Client: My target is the metal binding domain of Ada from Chitinophaga: MWYHRDLHWLQLGRLIHQEKITLGGNQSLKIYGTLSCYSGKRMKNANRVFFADEAEAIRNGYRPCAHCRRAAYLNWKLIAGSK

The starting antibody Fv is: VH: EVQLVESGGGLIQPGGSLRLSCVVSGFTLGTKMWSWIRQAPGKGLEWVSVIFIWGFYYYADSVKGRFTISRDSSQNTLYLQMNSLRAEDTAVYYCARDVFTAEAWGQGTLVTVSS VL: DIQMTQSPSPLSASVGDRVTITCQASQDISSIFNWYQQKPGKAPKLLIHDTNSLFAGVPSRFSGSGSGTDFTFTISSLQPEDIATYYCQQNKKSPITFGGGTKVEIK

Computed backbone of the complex, before any changes:
């Protein structure tokens, strides 16, 4: 997991280019989503984190974004509701 | 195949403004980095600006505060707004996909800043 | 800023010659380094990325080597279509910088 505040723009760009970062997240809300998600666009740098994949995001306690990860969110909501 | 077509160049007086466009086809703008690179007549290449995810951007010091890079995903188009133009901004302006493996370039658009 | 110094400039050679261009960075850039070809009136084309990785469709007569501050670009057997200006580029540190270019001509 990477914190946006610790990454120079060129380092972030390289990690995305190399596919070492594929997802973003909000550390305050514990929500992950795609790098193209409009919710990620509106997020402040201090809240933004990055993940290699969905498994890493889930391991760190992040839930899928209801907008850009709709199907995953609905499945997560169903499982969370049954606990 | 990715294709990039620049437009909006021309002759402008010092202090003027121009907006360059780069229409991208064969690829969605997405999460890739996109660059503007310029080449003064008979000179080498100079990196100008980069845009990537969520409209994050970067500028060479020589253009910072005068140039603004942007994108319109609905038109699959990149822009370079150039304000307060100077004679030293005279160049062919290229758009390119990426900065690490700048693998696709447009053919360029000429900007001439002259009185 | 990291300055990129290319030599020689210009370069004249005969068809079939081995051509070598060097590029020196003012600071250590590891292997984060590319070579571009630009033919007259055309946009640059990527030939080699990450020092020695040939871009898809680039002929095998082109090669690169080096690390740190000293980098070499080689054309093993110069062809008439290789008349161009060659640029090195580092992208390890902002601002991204290019070498001044090496114009290769057939004598």
């Amino acid at each position: 997991m990477w914190y946006h505040r610790d990454l120079h723009w060129l380092q972030l760009g390289r990690l995305i280019h190399q596919e070492k970062i594929t997802l973003g997240g909000n550390q305050s809300l514990k929500i992950y989503g795609t790098l193209s998600c409009y919710s990620g666009k509106r997020m402040k740098n201090a809240n933004r984190v990055f993940f290699a994949d969905e498994a890493e995001a889930i391991r760190n306690g992040y839930r899928p974004c209801a907008h850009c990860r709709r199907a995953a969110y609905l499945n997560w909501k169903l499982i969370a509701g049954s606990k | 195949e990715v294709q990039l077509v620049e437009s909006g160049g021309g002759l402008i007086q010092p202090g003027g403004s121009l907006r360059l466009s780069c229409v991208v086809s064969g690829f969605t703008l997405g999460t890739k980095m996109w660059s503007w690179i310029r080449q003064a007549p008979g000179k080498g290449l100079e990196w100008v600006s980069v845009i990537f995810i969520w409209g994050f951007y970067y500028y060479a010091d020589s253009v910072k505060g005068r140039f603004t890079i942007s994108r319109d995903s609905s038109q699959n188009t990149l822009y370079l707004q150039m304000n307060s133009l100077r004679a030293e901004d005279t160049a062919v302006y290229y758009c390119a996909r990426d900065v690490f493996t700048a693998e696709a370039w447009g053919q360029g658009t000429l900007v001439t800043v002259s009185s | 800023d990291i300055q990129m110094t290319q030599s020689p400039s210009p370069l004249s050679a005969s068809v079939g010659d081995r051509v070598t261009i060097t590029c020196q960075a003012s600071q250590d850039i590891s292997s984060i380094f590319n070579w571009y070809q630009q033919k007259p009136g055309k946009a640059p084309k990527l030939l080699i990325h990450d020092t020695n990785s040939l871009f898809a469709g680039v002929p095998s007569r082109f090669s690169g080597s080096g690390s740190g501050t000293d980098f070499t670009f080689t054309i093993s057997s110069l062809q008439p279509e290789d008349i161009a200006t060659y640029y090195c580029q580092q992208n390890k540190k902002s601002p991204i910088t290019f070498g001044g270019g090496t114009k290769v001509e057939i004598k």

What does the site look like?

Consultant: A helical stretch presents W9, L10, L12, G13, R14, I16 and H17. Nearby lie a loop carrying L35 and S36, and a strand carrying R48 and F50. Binder residues take H: for the heavy chain or L: for the light, numbered sequentially along each; those without a colon prefix belong to the target. All structures and binding changes here are computed by a predictive model, not measured. Each mutant is compared with the template, the best design so far.

Client: What happens with H:F56D and L:I32Q?

Consultant: The pair is predicted to strengthen binding and becomes the template. In CDR-H2, the ring at H:56 lies against H4 and R48, whereas aspartate only grazes them and N45. In CDR-L1, glutamine keeps isoleucine's contact with R14. Polar side chains may suit these arginine-bearing edges, though neither edit is tested alone.

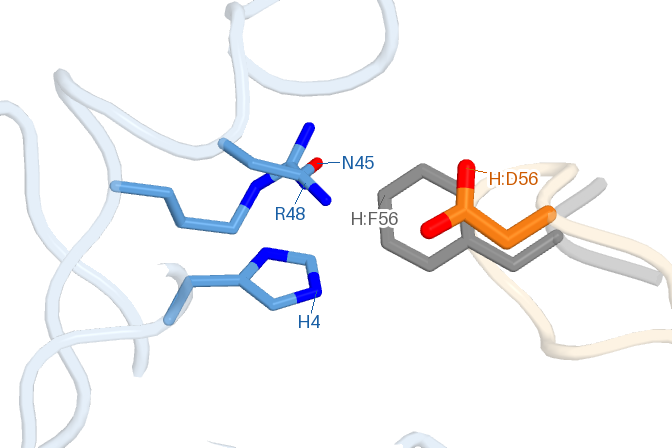
H:F56D near H4, N45 and R48, with the old side chain gray, the new one orange and target residues blue. Each close-up shows one of several predicted models, with close polar atoms joined by dashes; the text counts only contacts that most of the models share.

Client: And H:T31D, in CDR-H1?

Consultant: Predicted binding is essentially unchanged, so the template stays. Neither threonine nor aspartate makes a lasting target contact in this pose.

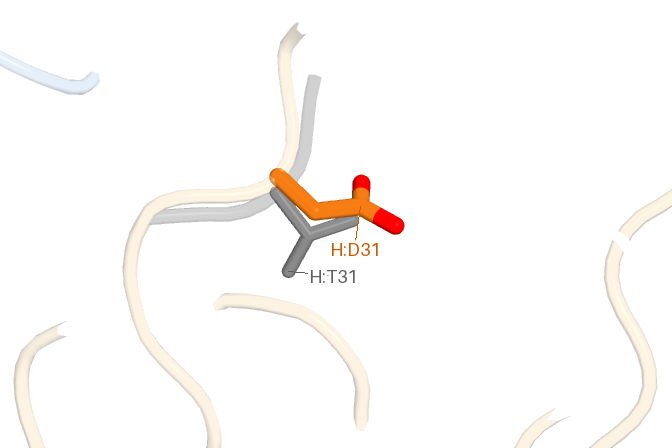
H:T31D, with no target residue close enough to draw.

Client: How about H:I53T, H:Y58F and H:D98H?

Consultant: That mutant comes out far behind in the prediction. Threonine gives up isoleucine's packing against L35 and S36, while phenylalanine still meets W9. In CDR-H3, histidine touches H17 but lacks aspartate's hydrogen bond to it. Either loss could matter, as could the missing tyrosine hydroxyl.

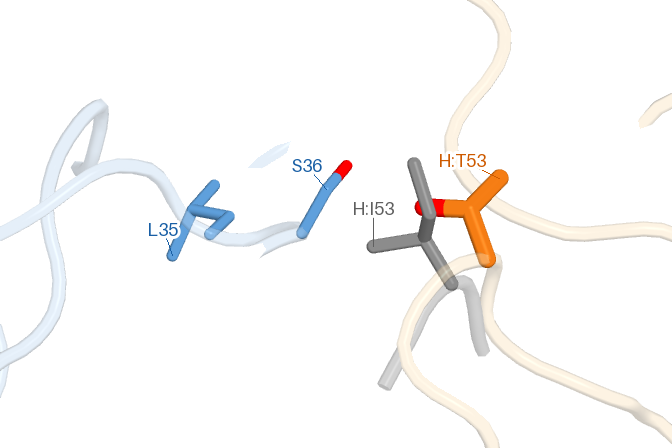
H:I53T beside L35 and S36.

Client: What does H:Y58T do alone?

Consultant: It is computed to be strongly unfavorable. Tyrosine rests against W9, and with threonine the model cannot place the antibody reliably. I infer that a short side chain cannot replace the broad ring against that tryptophan.

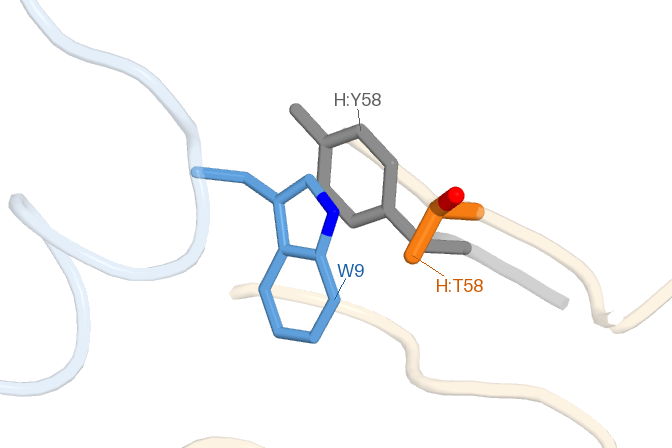
H:Y58T beside W9.

Client: What about H:W54D with L:S31N?

Consultant: This is a much poorer predicted binder, and its pose is uncertain. The CDR-H2 tryptophan covers L12, I16 and L35, while L:S31 has no stable contact. Putting a small, charged group on that hydrophobic patch is the likelier cause, although the edits come together.

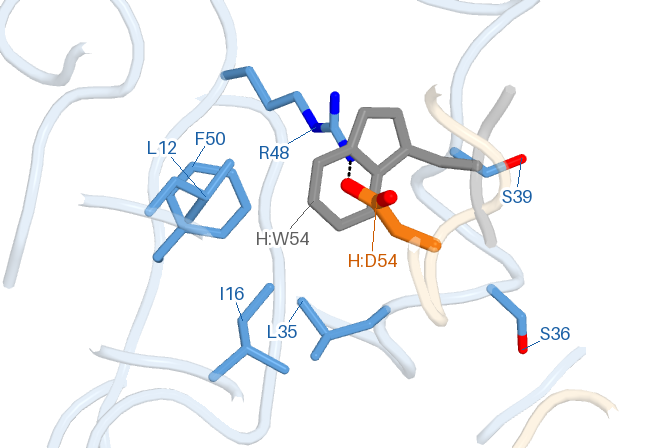
H:W54D near L12, I16, L35, R48 and F50.

Client: And H:F100V, in CDR-H3?

Consultant: It outperforms in silico and joins the template. Phenylalanine touches L10, G13, R14 and H17; valine keeps all but H17. Elsewhere, H:F52 meets L12, H:T31 reaches S36 and the H:G30 backbone hydrogen-bonds to K41, while H:K32 and H:M33 lose contacts. Perhaps less bulk lets the loops settle better against the target.

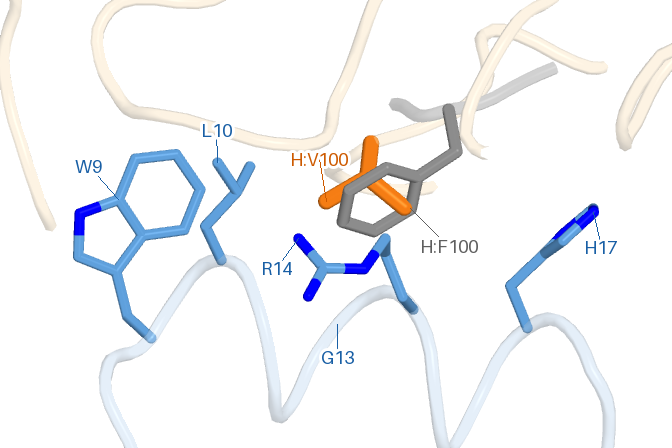
H:F100V among W9, L10, G13, R14 and H17.

Client: What if H:T31D is combined with H:I53P and L:K92S?

Consultant: The combination is a better predicted binder, and all three edits carry forward. Threonine merely touches S36, whereas aspartate hydrogen-bonds to its side chain and backbone and lies against L35. Proline preserves isoleucine's contacts with L35 and S36. In CDR-L3, L:92 loses a backbone hydrogen bond to R14, and bonds to K41 and N45 vanish elsewhere. Since H:T31D alone is neutral on an earlier template, any benefit from it may depend on its surroundings.

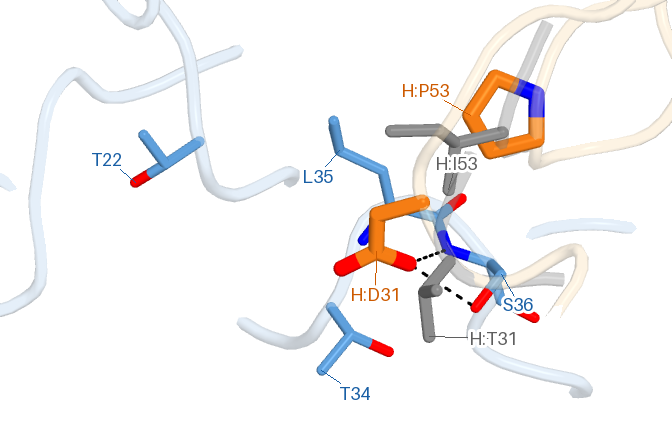
H:T31D and H:I53P near T34, L35 and S36, with the old binder laid onto the new pose.

Client: How does H:M33P fare?

Consultant: It comes out level in the prediction and is not kept. Methionine in CDR-H1 spans G13, I16 and H17, while proline reaches only I16. H17 trades its hydrogen bond with H:D98 for one with L:D50, which may compensate.

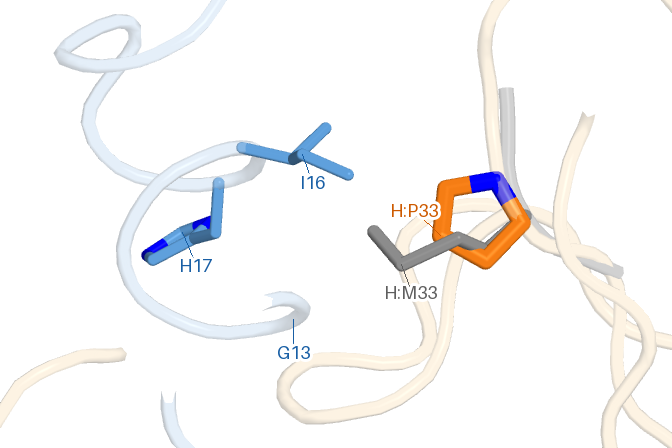
H:M33P facing G13, I16 and H17.

Client: And H:D31S with H:V50K?

Consultant: Together they are predicted to weaken binding. Serine loses aspartate's hydrogen bonds to S36. Lysine touches W9 as valine does, but H:W47 and H:V99 lose contact with that ring, and H:R71 comes close to the like-charged K41. Both edits are plausible causes.

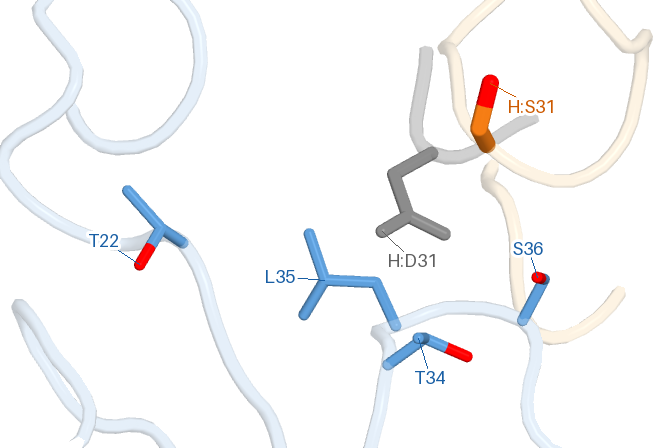
H:D31S near T34, L35 and S36.

Client: What about H:M33V?

Consultant: It makes little difference in silico, so methionine stays. Like proline, valine retains only I16, and H:V100 picks up G13. Methionine's longer reach seems dispensable.

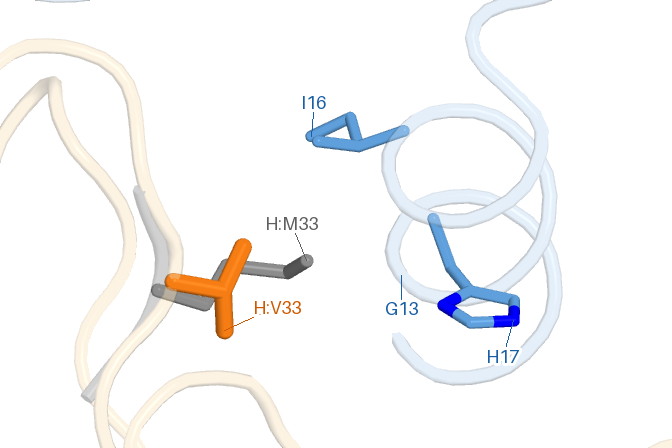
H:M33V facing G13, I16 and H17.

Client: How do H:D31E, L:S92G and L:S94A do?

Consultant: Predicted binding holds about steady, and the template remains. Glutamate keeps the S36 hydrogen bonds, adds one to the L35 backbone and touches T34. L:92 still only brushes L10 and R14, while alanine at L:94 sits closer against W9 than serine does. The added contacts bring no clear gain.

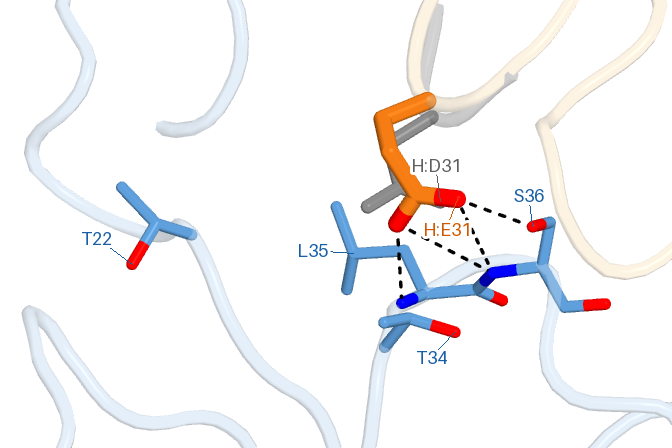
H:D31E near T34, L35 and S36.

Client: And H:V99I?

Consultant: The edit is computed to be neutral and is left out. This CDR-H3 valine lies against W9, which isoleucine only skims, so close contact here appears to matter little.

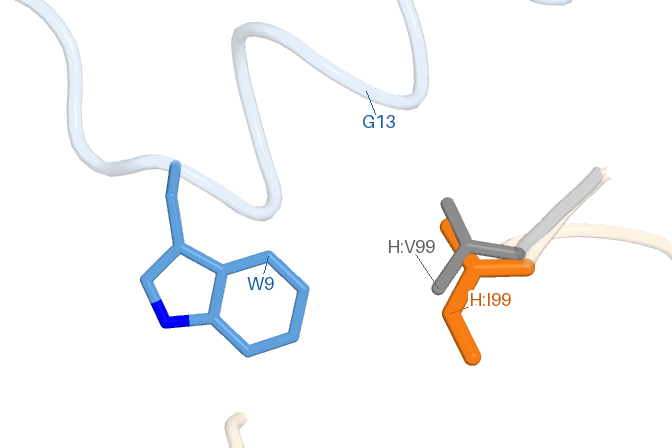
H:V99I near W9 and G13.

Client: What comes of H:F52Q, H:Y58W and L:N91Y?

Consultant: They underperform by a wide margin in silico. In CDR-H2, phenylalanine covers W9, L12, G13 and I16, whereas glutamine hardly reaches W9 and L12. Tryptophan at H:58 still meets W9. Tyrosine at L:91 leans on R14, but the backbone hydrogen bond to it is gone. Lost hydrophobic cover is a reasonable suspect, though it is not isolated.

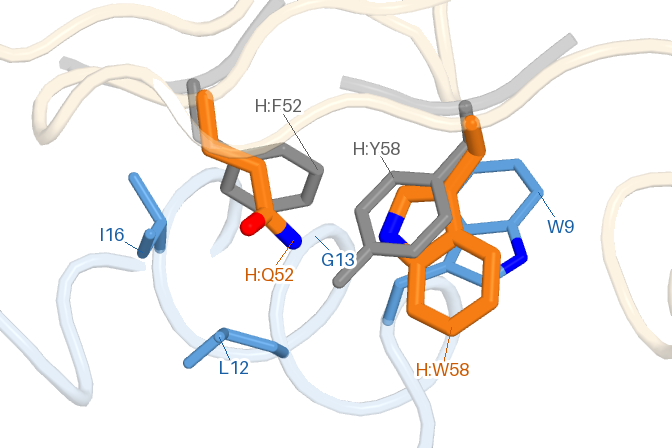
H:F52Q and H:Y58W near W9, L12, G13 and I16.

Client: What about H:G30D, H:D31S and H:F52H?

Consultant: These are predicted to weaken binding sharply. Aspartate at H:30 gains a backbone hydrogen bond to S36, which glycine only grazes, but serine drops the bonds from H:31. Histidine keeps only W9 of phenylalanine's partners, suggesting that a smaller, polar ring suits this nonpolar surface poorly.

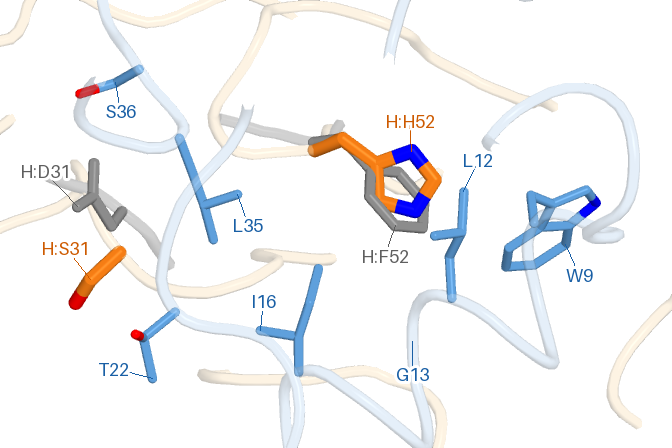
H:D31S and H:F52H near W9, L12, I16, L35 and S36.

Client: And H:D31N with H:F52M?

Consultant: The pair comes out behind in the prediction. Asparagine preserves the S36 hydrogen bonds, while methionine makes only glancing contact with W9, L12 and I16. That points toward the missing flat ring, although losing aspartate's charge could also contribute.

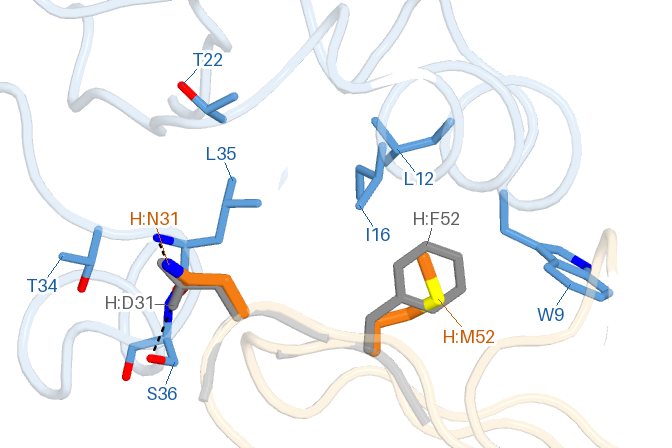
H:D31N and H:F52M near W9, L12, I16, L35 and S36.

Client: How about H:D31L, H:V50L and L:K93M?

Consultant: This set is computed to be unfavorable. Leucine at H:31 has no polar side chain to bond with S36, and it leaves L35. Leucine at H:50 still meets W9, but H:W47 and H:V99 lose it, as with lysine, so longer side chains may crowd this spot. L:93 remains marginal beside L10. The edits' separate effects are unknown.

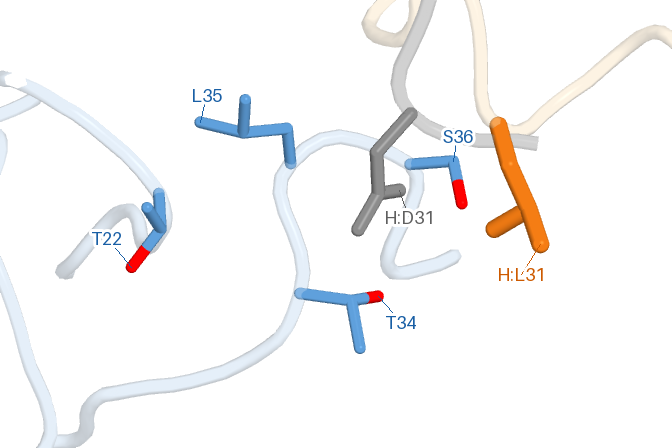
H:D31L near T34, L35 and S36.

Client: Which design is best overall?

Consultant: The one carrying H:T31D, H:I53P, H:F56D, H:F100V, L:I32Q and L:K92S. It is a far better predicted binder than the start, with a confidently modelled interface.

Its sequence is: VH: EVQLVESGGGLIQPGGSLRLSCVVSGFTLGDKMWSWIRQAPGKGLEWVSVIFPWGDYYYADSVKGRFTISRDSSQNTLYLQMNSLRAEDTAVYYCARDVVTAEAWGQGTLVTVSS VL: DIQMTQSPSPLSASVGDRVTITCQASQDISSQFNWYQQKPGKAPKLLIHDTNSLFAGVPSRFSGSGSGTDFTFTISSLQPEDIATYYCQQNSKSPITFGGGTKVEIK

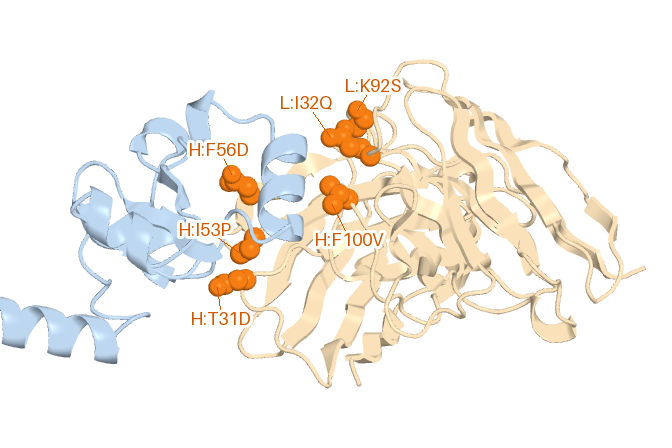
The final complex, with the target pale blue, the binder pale orange and side chains that differ from the start as orange spheres.

Client: So what does this target want from a binder?

Consultant: The predictions favor aromatic cover on its hydrophobic face: H:Y58 against W9, H:F52 across W9, L12, G13 and I16, and H:W54 reaching from L12 and I16 to L35 and F50. Compact nonpolar residues fit around these, with valine at H:50 and H:100 and proline at H:53.

At the edges, the favored designs offer hydrogen bonds: aspartate or glutamate at H:31 to S36, an acidic partner such as H:D98 for H17, and the L:N91 backbone for R14. Polar residues suit H:56 and L:32, while H:33 and H:99 tolerate the nonpolar swaps tried.

The predictions argue against threonine at H:58 and phenylalanine's bulk at H:100. Less certainly, because those edits come in groups, they discourage replacing the rings at H:52 and H:54, lengthening H:50, or giving up the hydrogen bonds to S36.